# Nanobody design against a GYD domain-containing protein

The target is a GYD domain-containing protein, or possibly a single domain of one. Its site spans two helices, the neighbouring loops and a strand.

Target sequence: MATYLIFTRLGPDSFKDPAEFRQLADRVSEEIRKRCPGVTWKDSYVTLGRYDIVDVVEANDQAEVERAAMIIRALARATTETMVATPWKEFLQRLG

Starting nanobody (VHH, 124 residues): EVQVVESGGGLVQPGGSLRLSCAASGFTSDYIIAAMAWYRQAPGNQHERVAIIDDEGSTDYRDSVKGRFTISRDNAKNTGYLQMNSLKSEDTAVYYCATNIVERGSSFPGRSYWGQGTQVTVSS

The two are predicted to dock like this:
């Protein structure tokens, strides 16, 4: 089981007005639930700056995370950057 | 607490059949299983998804098992099944069930719950 951070940058084509964003988020979430049962969605944050959304997810299989990111890219017309992450406590324990 | 338990693995000769079960429990009727999927892992290999079924009954299969494996679910029992026919030696693996369990009406992707795995061995 590994932790991943999915950073999403929404584009000019992601939605036409703020009211559409809720519907988009619901559609993305539903598709992820149905197509990526191997991914646990831990948290999501709306962020200010370089990225618009950060999702914290866990999965046993990297392919599940890749699928989730592609769903976001396709449905939200967004770009993503995904990185594997180690919880701080676990990292320190490995150092000994 | 949510539990997912696989059963039905074993030793079988090539051409034989097995039926795997995946029972999910520990959640109230406020929650649904949005999808169930079977994965397998042979020694030295990565997990690969074998079959998936969503809450509307839509299914998908890995090409190497199409026509031989059938996924199904019984929502009243919160249980999924993988019927494996015409088994081949390359089907030998530990089989895992993963479920996505989510509160009804949620706009958040659900949590994934995994069983401990059941061994399937196909040998002559």
């Amino acid at each position: 089981m590994a932790t991943y951070l999915i950073f999403t940058r929404l584009g000019p084509d992601s939605f036409k007005d703020p009211a559409e964003f809720r519907q988009l988020a619901d559609r993305v979430s539903e598709e992820i639930r149905k197509r990526c049962p191997g991914v646990t969605w831990k948290d999501s944050y709306v962020t200010l700056g370089r990225y618009d959304i950060v999702d914290v997810v866990e999965a046993n299989d990297q392919a599940e995370v890749e699928r989730a990111a592609m769903i976001i890219r396709a449905l939200a017309r967004a770009t993503t950057e995904t990185m594997v992450a180690t919880p701080w406590k676990e990292f320190l324990q490995r150092l000994g | 607490e949510v539990q997912v338990v696989e059963s039905g693995g074993g030793l079988v000769q090539p051409g034989g059949s097995l039926r795997l079960s995946c029972a999910a429990s520990g959640f109230t009727s406020d929650y649904i299983i949005a999808a169930m999927a079977w994965y397998r892992q042979a020694p030295g290999n990565q997990h690969e998804r074998v079959a998936i079924i969503d809450d509307e009954g839509s299914t998908d299969y890995r090409d190497s098992v199409k026509g031989r494996f059938t996924i199904s679910r019984d929502n009243a029992k919160n249980t999924g099944y993988l019927q494996m026919n015409s088994l081949k030696s390359e089907d030998t693996a530990v089989y895992y069930c993963a479920t996505n369990i989510v509160e009804r009406g949620s706009s958040f992707p659900g949590r994934s719950y995994w069983g401990q795995g059941t061994q399937v061995t196909v040998s002559s």

Numbering is sequential along each chain and follows no antibody scheme. On the target, S29 to R35 are helical, C36 to V39 form a loop, and T40 and W41 lie in the strand. N60 and D61 sit in another loop, and E64 and R67 in the second helix.

All structures and binding outcomes here are computed, not measured. Each design makes replacements in the parent, the best nanobody up to that point.

1. N100K, F108N and S112A change CDR3. In the parent, N100 rests on target R33 and P37, and F108 on W41. S112 lies along target G38 to T40 and hydrogen-bonds to the P37 backbone. This variant is predicted to bind better and becomes the parent. K100 adds a hydrogen bond to the target V39 backbone, N108 gives up the W41 packing, and A112 keeps a backbone bond to T40. Lysine's reach may help, but no replacement is tested alone.

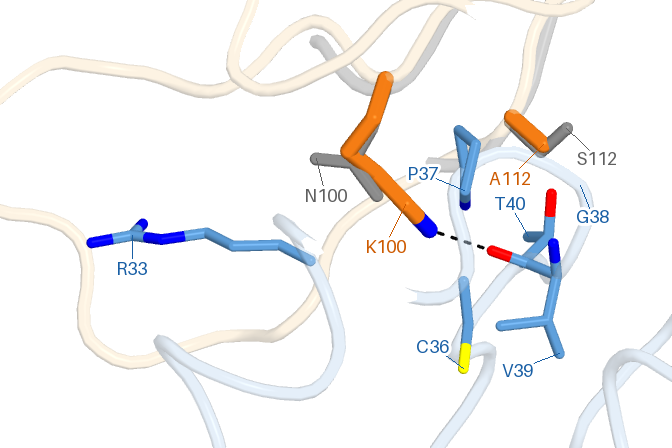
S112A and N100K beside target R33 and C36 to T40, with old side chains gray, new ones orange and target residues blue. Only one of the repeated predictions is pictured each time, with dashes for its possible hydrogen bonds; the text goes by what most predictions agree on, which may be fewer bonds.

2. E56T replaces a CDR2 glutamate that forms a salt bridge with target K34. According to the prediction, the binder is no better or worse at holding the target, so the parent stays. T56 only grazes K34. The bridge seems dispensable, perhaps because binder D55 pairs with the same lysine.

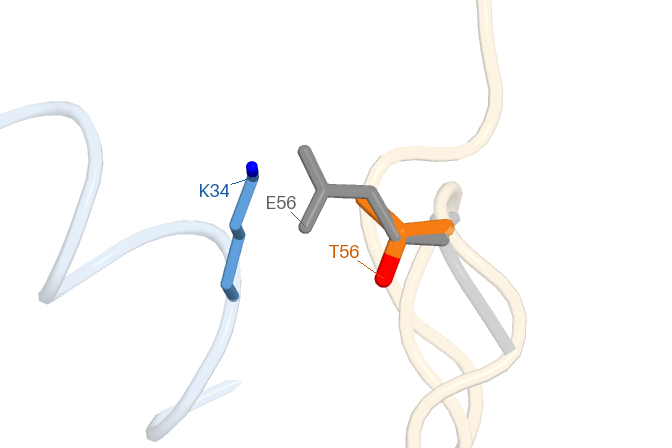
E56T beside target K34.

3. A112V replaces the CDR3 alanine that sits against target G38 and V39 and bonds through its backbone to T40. Against the parent, the variant loses on predicted affinity and is dropped. V112 adds packing on T40, but binder A35 leaves target K34 and P37, and binder R49 loses its salt bridge to E64. The branched side chain probably shifts how the nanobody sits.

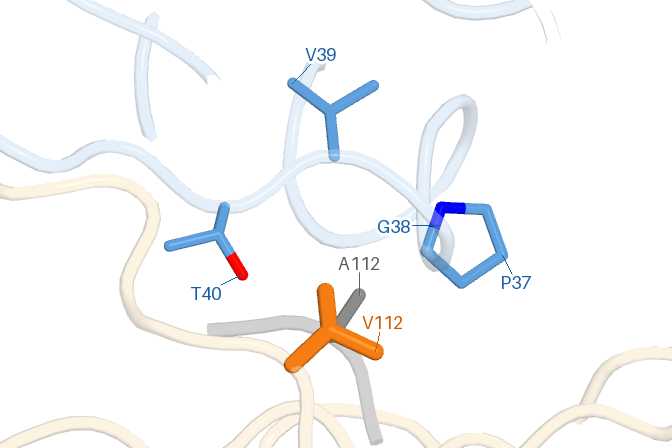
A112V beside target P37 to T40.

4. S58R replaces a CDR2 serine with no lasting target contact. In the model it likely favors complex formation, and it is carried forward. R58 lies near target K34, another positive charge, so its contacts do not explain the gain.

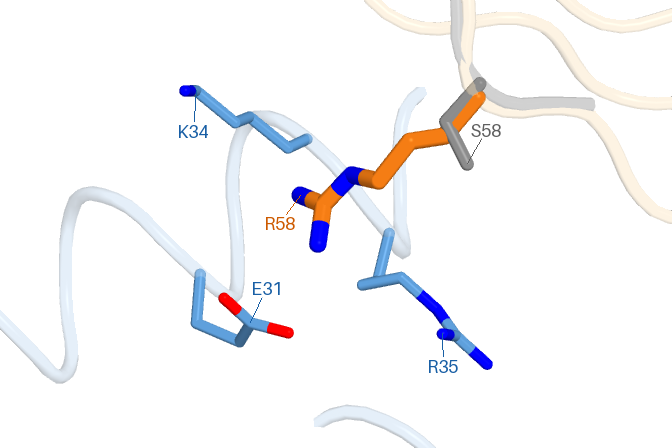
S58R beside target E31, K34 and R35.

5. K100A and S107G shorten two CDR3 residues. K100 touches target R33 and P37 and bonds to the V39 backbone, while S107 bonds to target D26 and S29. The pair impairs predicted binding and is not kept. A100 still meets R33 and P37, and G107 retains the backbone bond to S29, but both side-chain hydrogen bonds disappear. Those losses or a more flexible loop could be responsible.

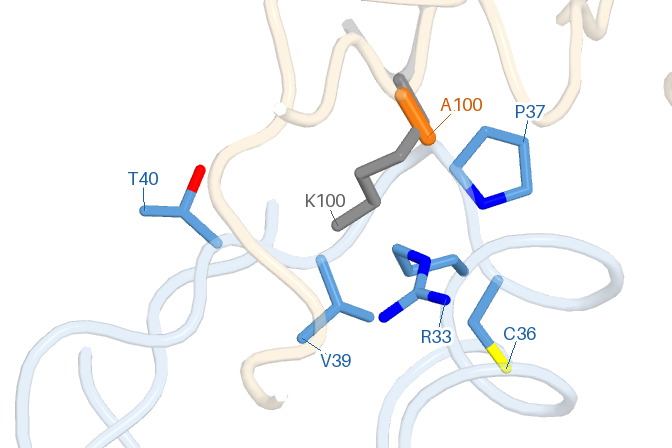
K100A beside target R33, P37 and V39.

6. K100P, N108S and A112S alter CDR3, where K100 contacts target R33, P37 and V39, the N108 backbone bonds to S29 and R33, and A112 lies along G38 to T40. Per the model, the set probably impairs recognition severely, and the parent stays. P100 touches only P37, S108 loses the S29 bond, and S112 trades G38 to T40 for P37. Proline, which restricts the backbone and lacks an amide hydrogen, may distort the base of the loop.

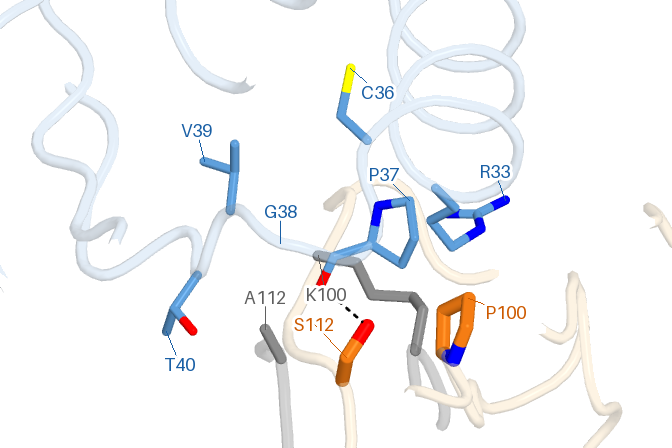
K100P and A112S beside target R33 and C36 to T40.

7. E56Y and A112L replace the CDR2 glutamate paired with target K34 and the CDR3 alanine against target G38 and V39. This variant is predicted to bind far worse and is discarded. It has no reliable modelled placement on the target. Given design 3, crowding at binder position 112 is plausible, though the tyrosine may contribute.

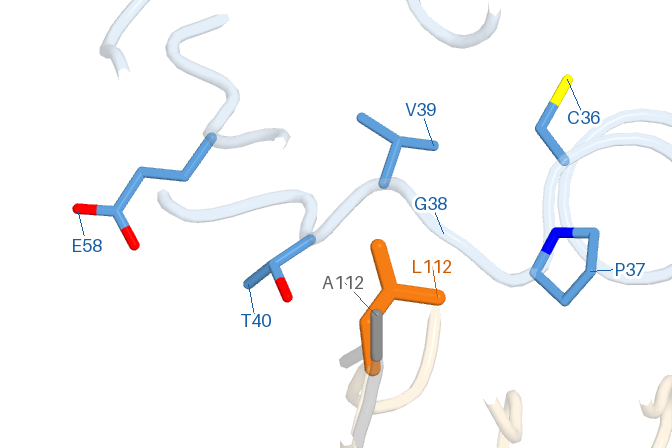
A112L laid onto the parent's pose, beside target C36 to T40 and E58.

8. D54N neutralizes a CDR2 aspartate that just brushes target K34. According to the prediction, the binder holds the target about as well as before, and the parent stays. N54 rests against K34 and binder S106 gains a hydrogen bond to target R33, while binder D55 loses its salt bridge. These changes may cancel.

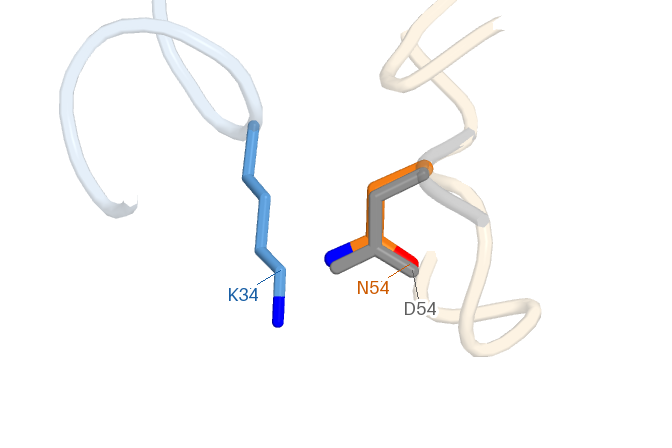
D54N beside target K34.

9. K100L, N108S and A112S replace the CDR3 residues that together contact target S29, R33 and P37 to T40. The variant ties with the parent on predicted affinity and is not adopted. L100 touches R33, S108 keeps a backbone bond to R33, and S112 retains alanine's contacts while bonding to the P37 backbone. Only position 100 differs from design 6, which points to proline as the cause of that large loss. Lysine's bond to V39 appears nonessential in this combination.

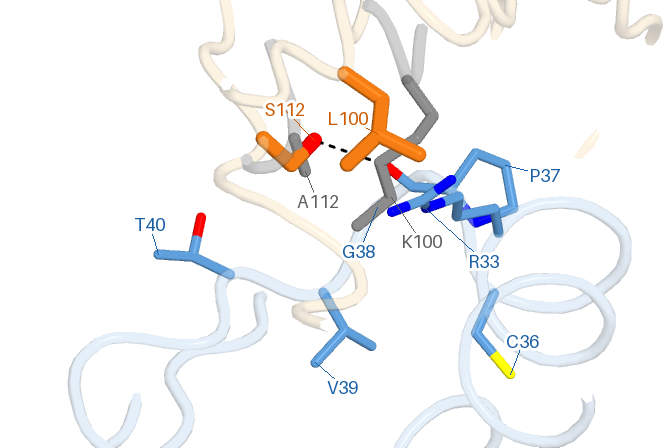
A112S and K100L beside target R33 and C36 to T40.

10. A34V enlarges a CDR1 alanine that leans on target R33. It is expected to leave complex formation about unaffected, so the parent stays. V34 meets the same arginine, and binder H47 picks up target N60. Slightly more hydrophobic bulk seems to offer little here.

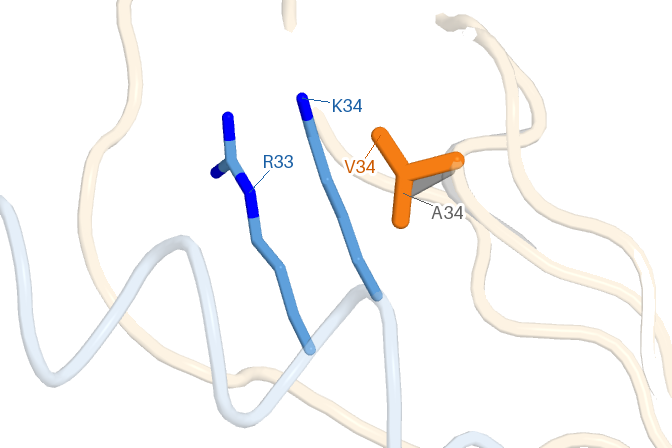
A34V beside target R33 and K34.

11. G110F and A112P change the CDR3 stretch along the target strand, where G110 bonds backbone to backbone with W41 and the A112 backbone bonds to T40. The pair greatly impairs predicted binding and is dropped. The model finds no convincing bound arrangement. Proline may disrupt the backbone pairing and phenylalanine may crowd it, but their effects cannot be separated.

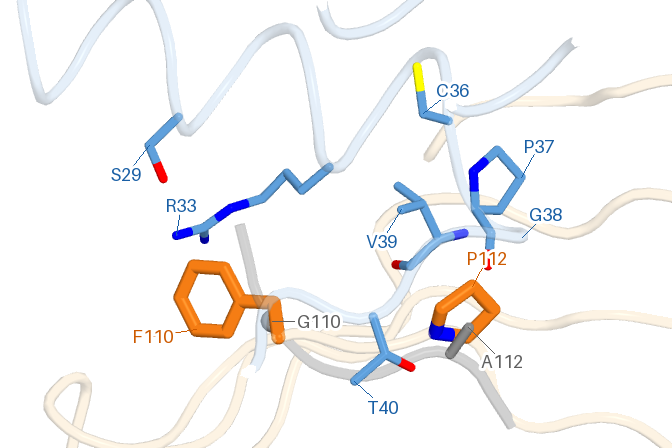
G110F and A112P laid onto the parent's pose, beside target S29, R33 and C36 to T40.

12. A35K replaces a CDR1 alanine tucked against target K34 and P37. Per the model, it probably causes a large loss of recognition, and the parent stays. No dependable complex emerges. A long, positive side chain likely fits poorly in this small space beside target R33, K34 and R35, all positive themselves.

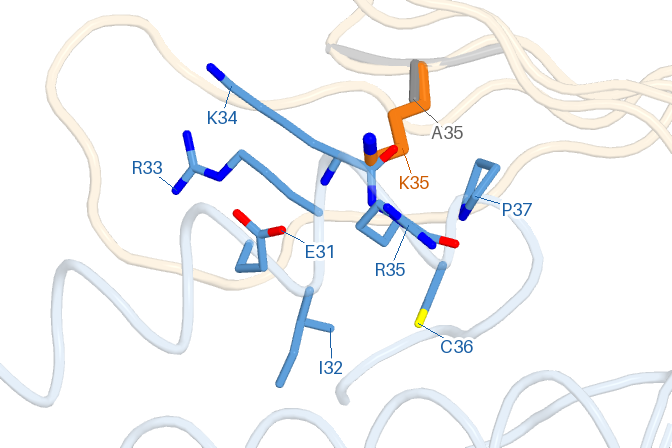
A35K laid onto the parent's pose, beside target E31 to P37.

13. S106W and P109W change CDR3, where the S106 backbone bonds to target R33 and P109 nestles among target S29, I32 and W41. This variant is predicted to bind far worse and is not kept. W109 touches the same three residues, but W106 makes no stable contact, and binder Y39, V102 and S107 each lose an interaction. One or both large rings probably displace the loop.

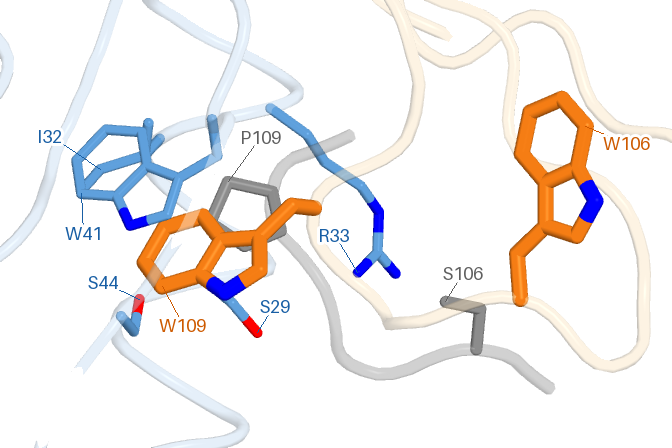
P109W and S106W beside target S29, I32, R33 and W41.

14. G110Y replaces the CDR3 glycine paired with the target W41 backbone. According to the prediction, the binder is far worse at holding the target, so the parent stays. Y110 keeps that bond and adds contacts with target S29, R33 and W41. However, binder S106 and S107 lose their backbone bonds to the helix, and P109 leaves S29. The ring seems to gain its contacts by pushing its neighbours aside.

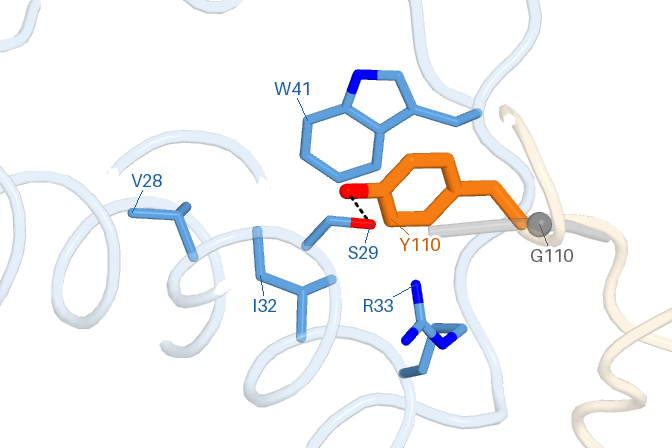
G110Y beside target S29, I32, R33 and W41.

15. N108D replaces a CDR3 asparagine whose backbone bonds to target S29 and R33. Against the parent, it ties on computed affinity and is not adopted. D108 only skims both residues. Attraction to the positive R33 might offset the lost bonds, but the contacts do not settle this.

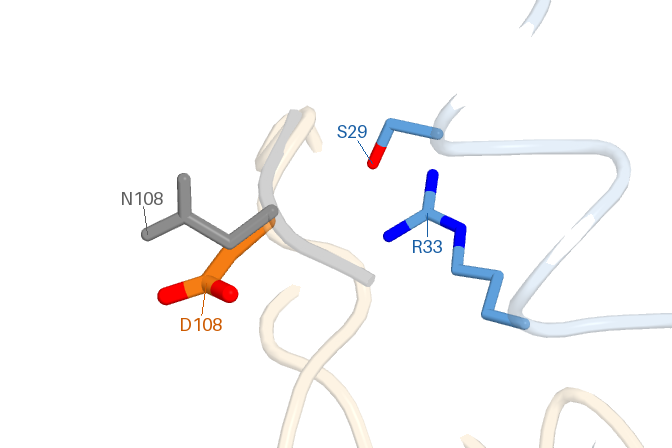
N108D beside target S29 and R33.

16. A34K in CDR1 and V102F in CDR3 replace two residues that rest on target R33. In the model the pair likely favors complex formation, and both are kept. Binder K34 forms a salt bridge with target E30 and lies against target R33 and K34 despite their like charge. F102 stays on R33, binder N108 gains packing on W41, and S106 and S107 lose backbone bonds. The new bridge, an aromatic ring against arginine, or both may explain the gain.

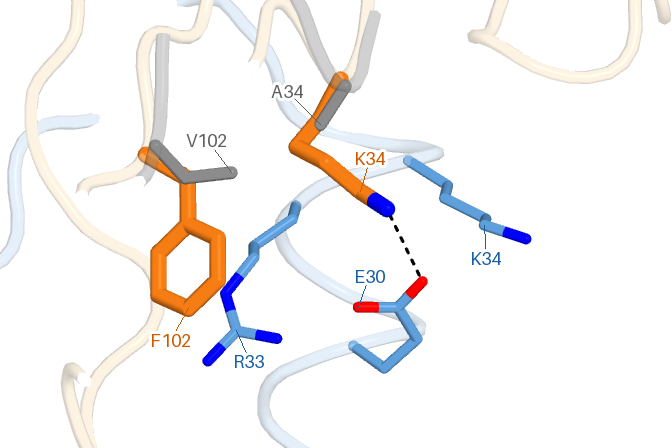
A34K and V102F beside target E30, R33 and K34.

Design 16 is the best overall, carrying A34K, S58R, N100K, V102F, F108N and S112A. It is predicted to bind far better than the starting nanobody, and its interface is modelled with confidence.

Final sequence: EVQVVESGGGLVQPGGSLRLSCAASGFTSDYIIKAMAWYRQAPGNQHERVAIIDDEGRTDYRDSVKGRFTISRDNAKNTGYLQMNSLKSEDTAVYYCATKIFERGSSNPGRAYWGQGTQVTVSS

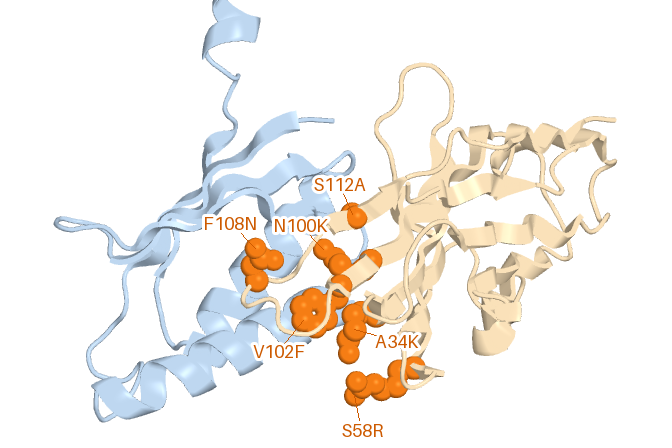
The whole final complex, with the target pale blue, the binder pale orange and side chains that differ from the start as orange spheres.

The predictions favor a binder whose CDR3 lies close along the target's loop and strand: P109 against I32 and W41, G110 paired with the W41 backbone, and a small residue, alanine or perhaps serine, at 112. Binder position 100 suits a long side chain on target R33, with lysine retained and leucine tolerated in combination. Binder position 35 favors alanine over lysine. Framework Y39, H47, R49 and W114, never varied, cover target G38, N60, D61 and E64.

Near the target's E30 to R35 helix, the predictions favor binder K34 and F102 together, plus R58 for reasons that remain unclear. Binder positions 54, 56 and 108 tolerate the modest replacements tried. The changes to avoid are proline at 100, lysine at 35, bulk at 110 or 112, paired tryptophans at 106 and 109, and shortening 100 and 107 together.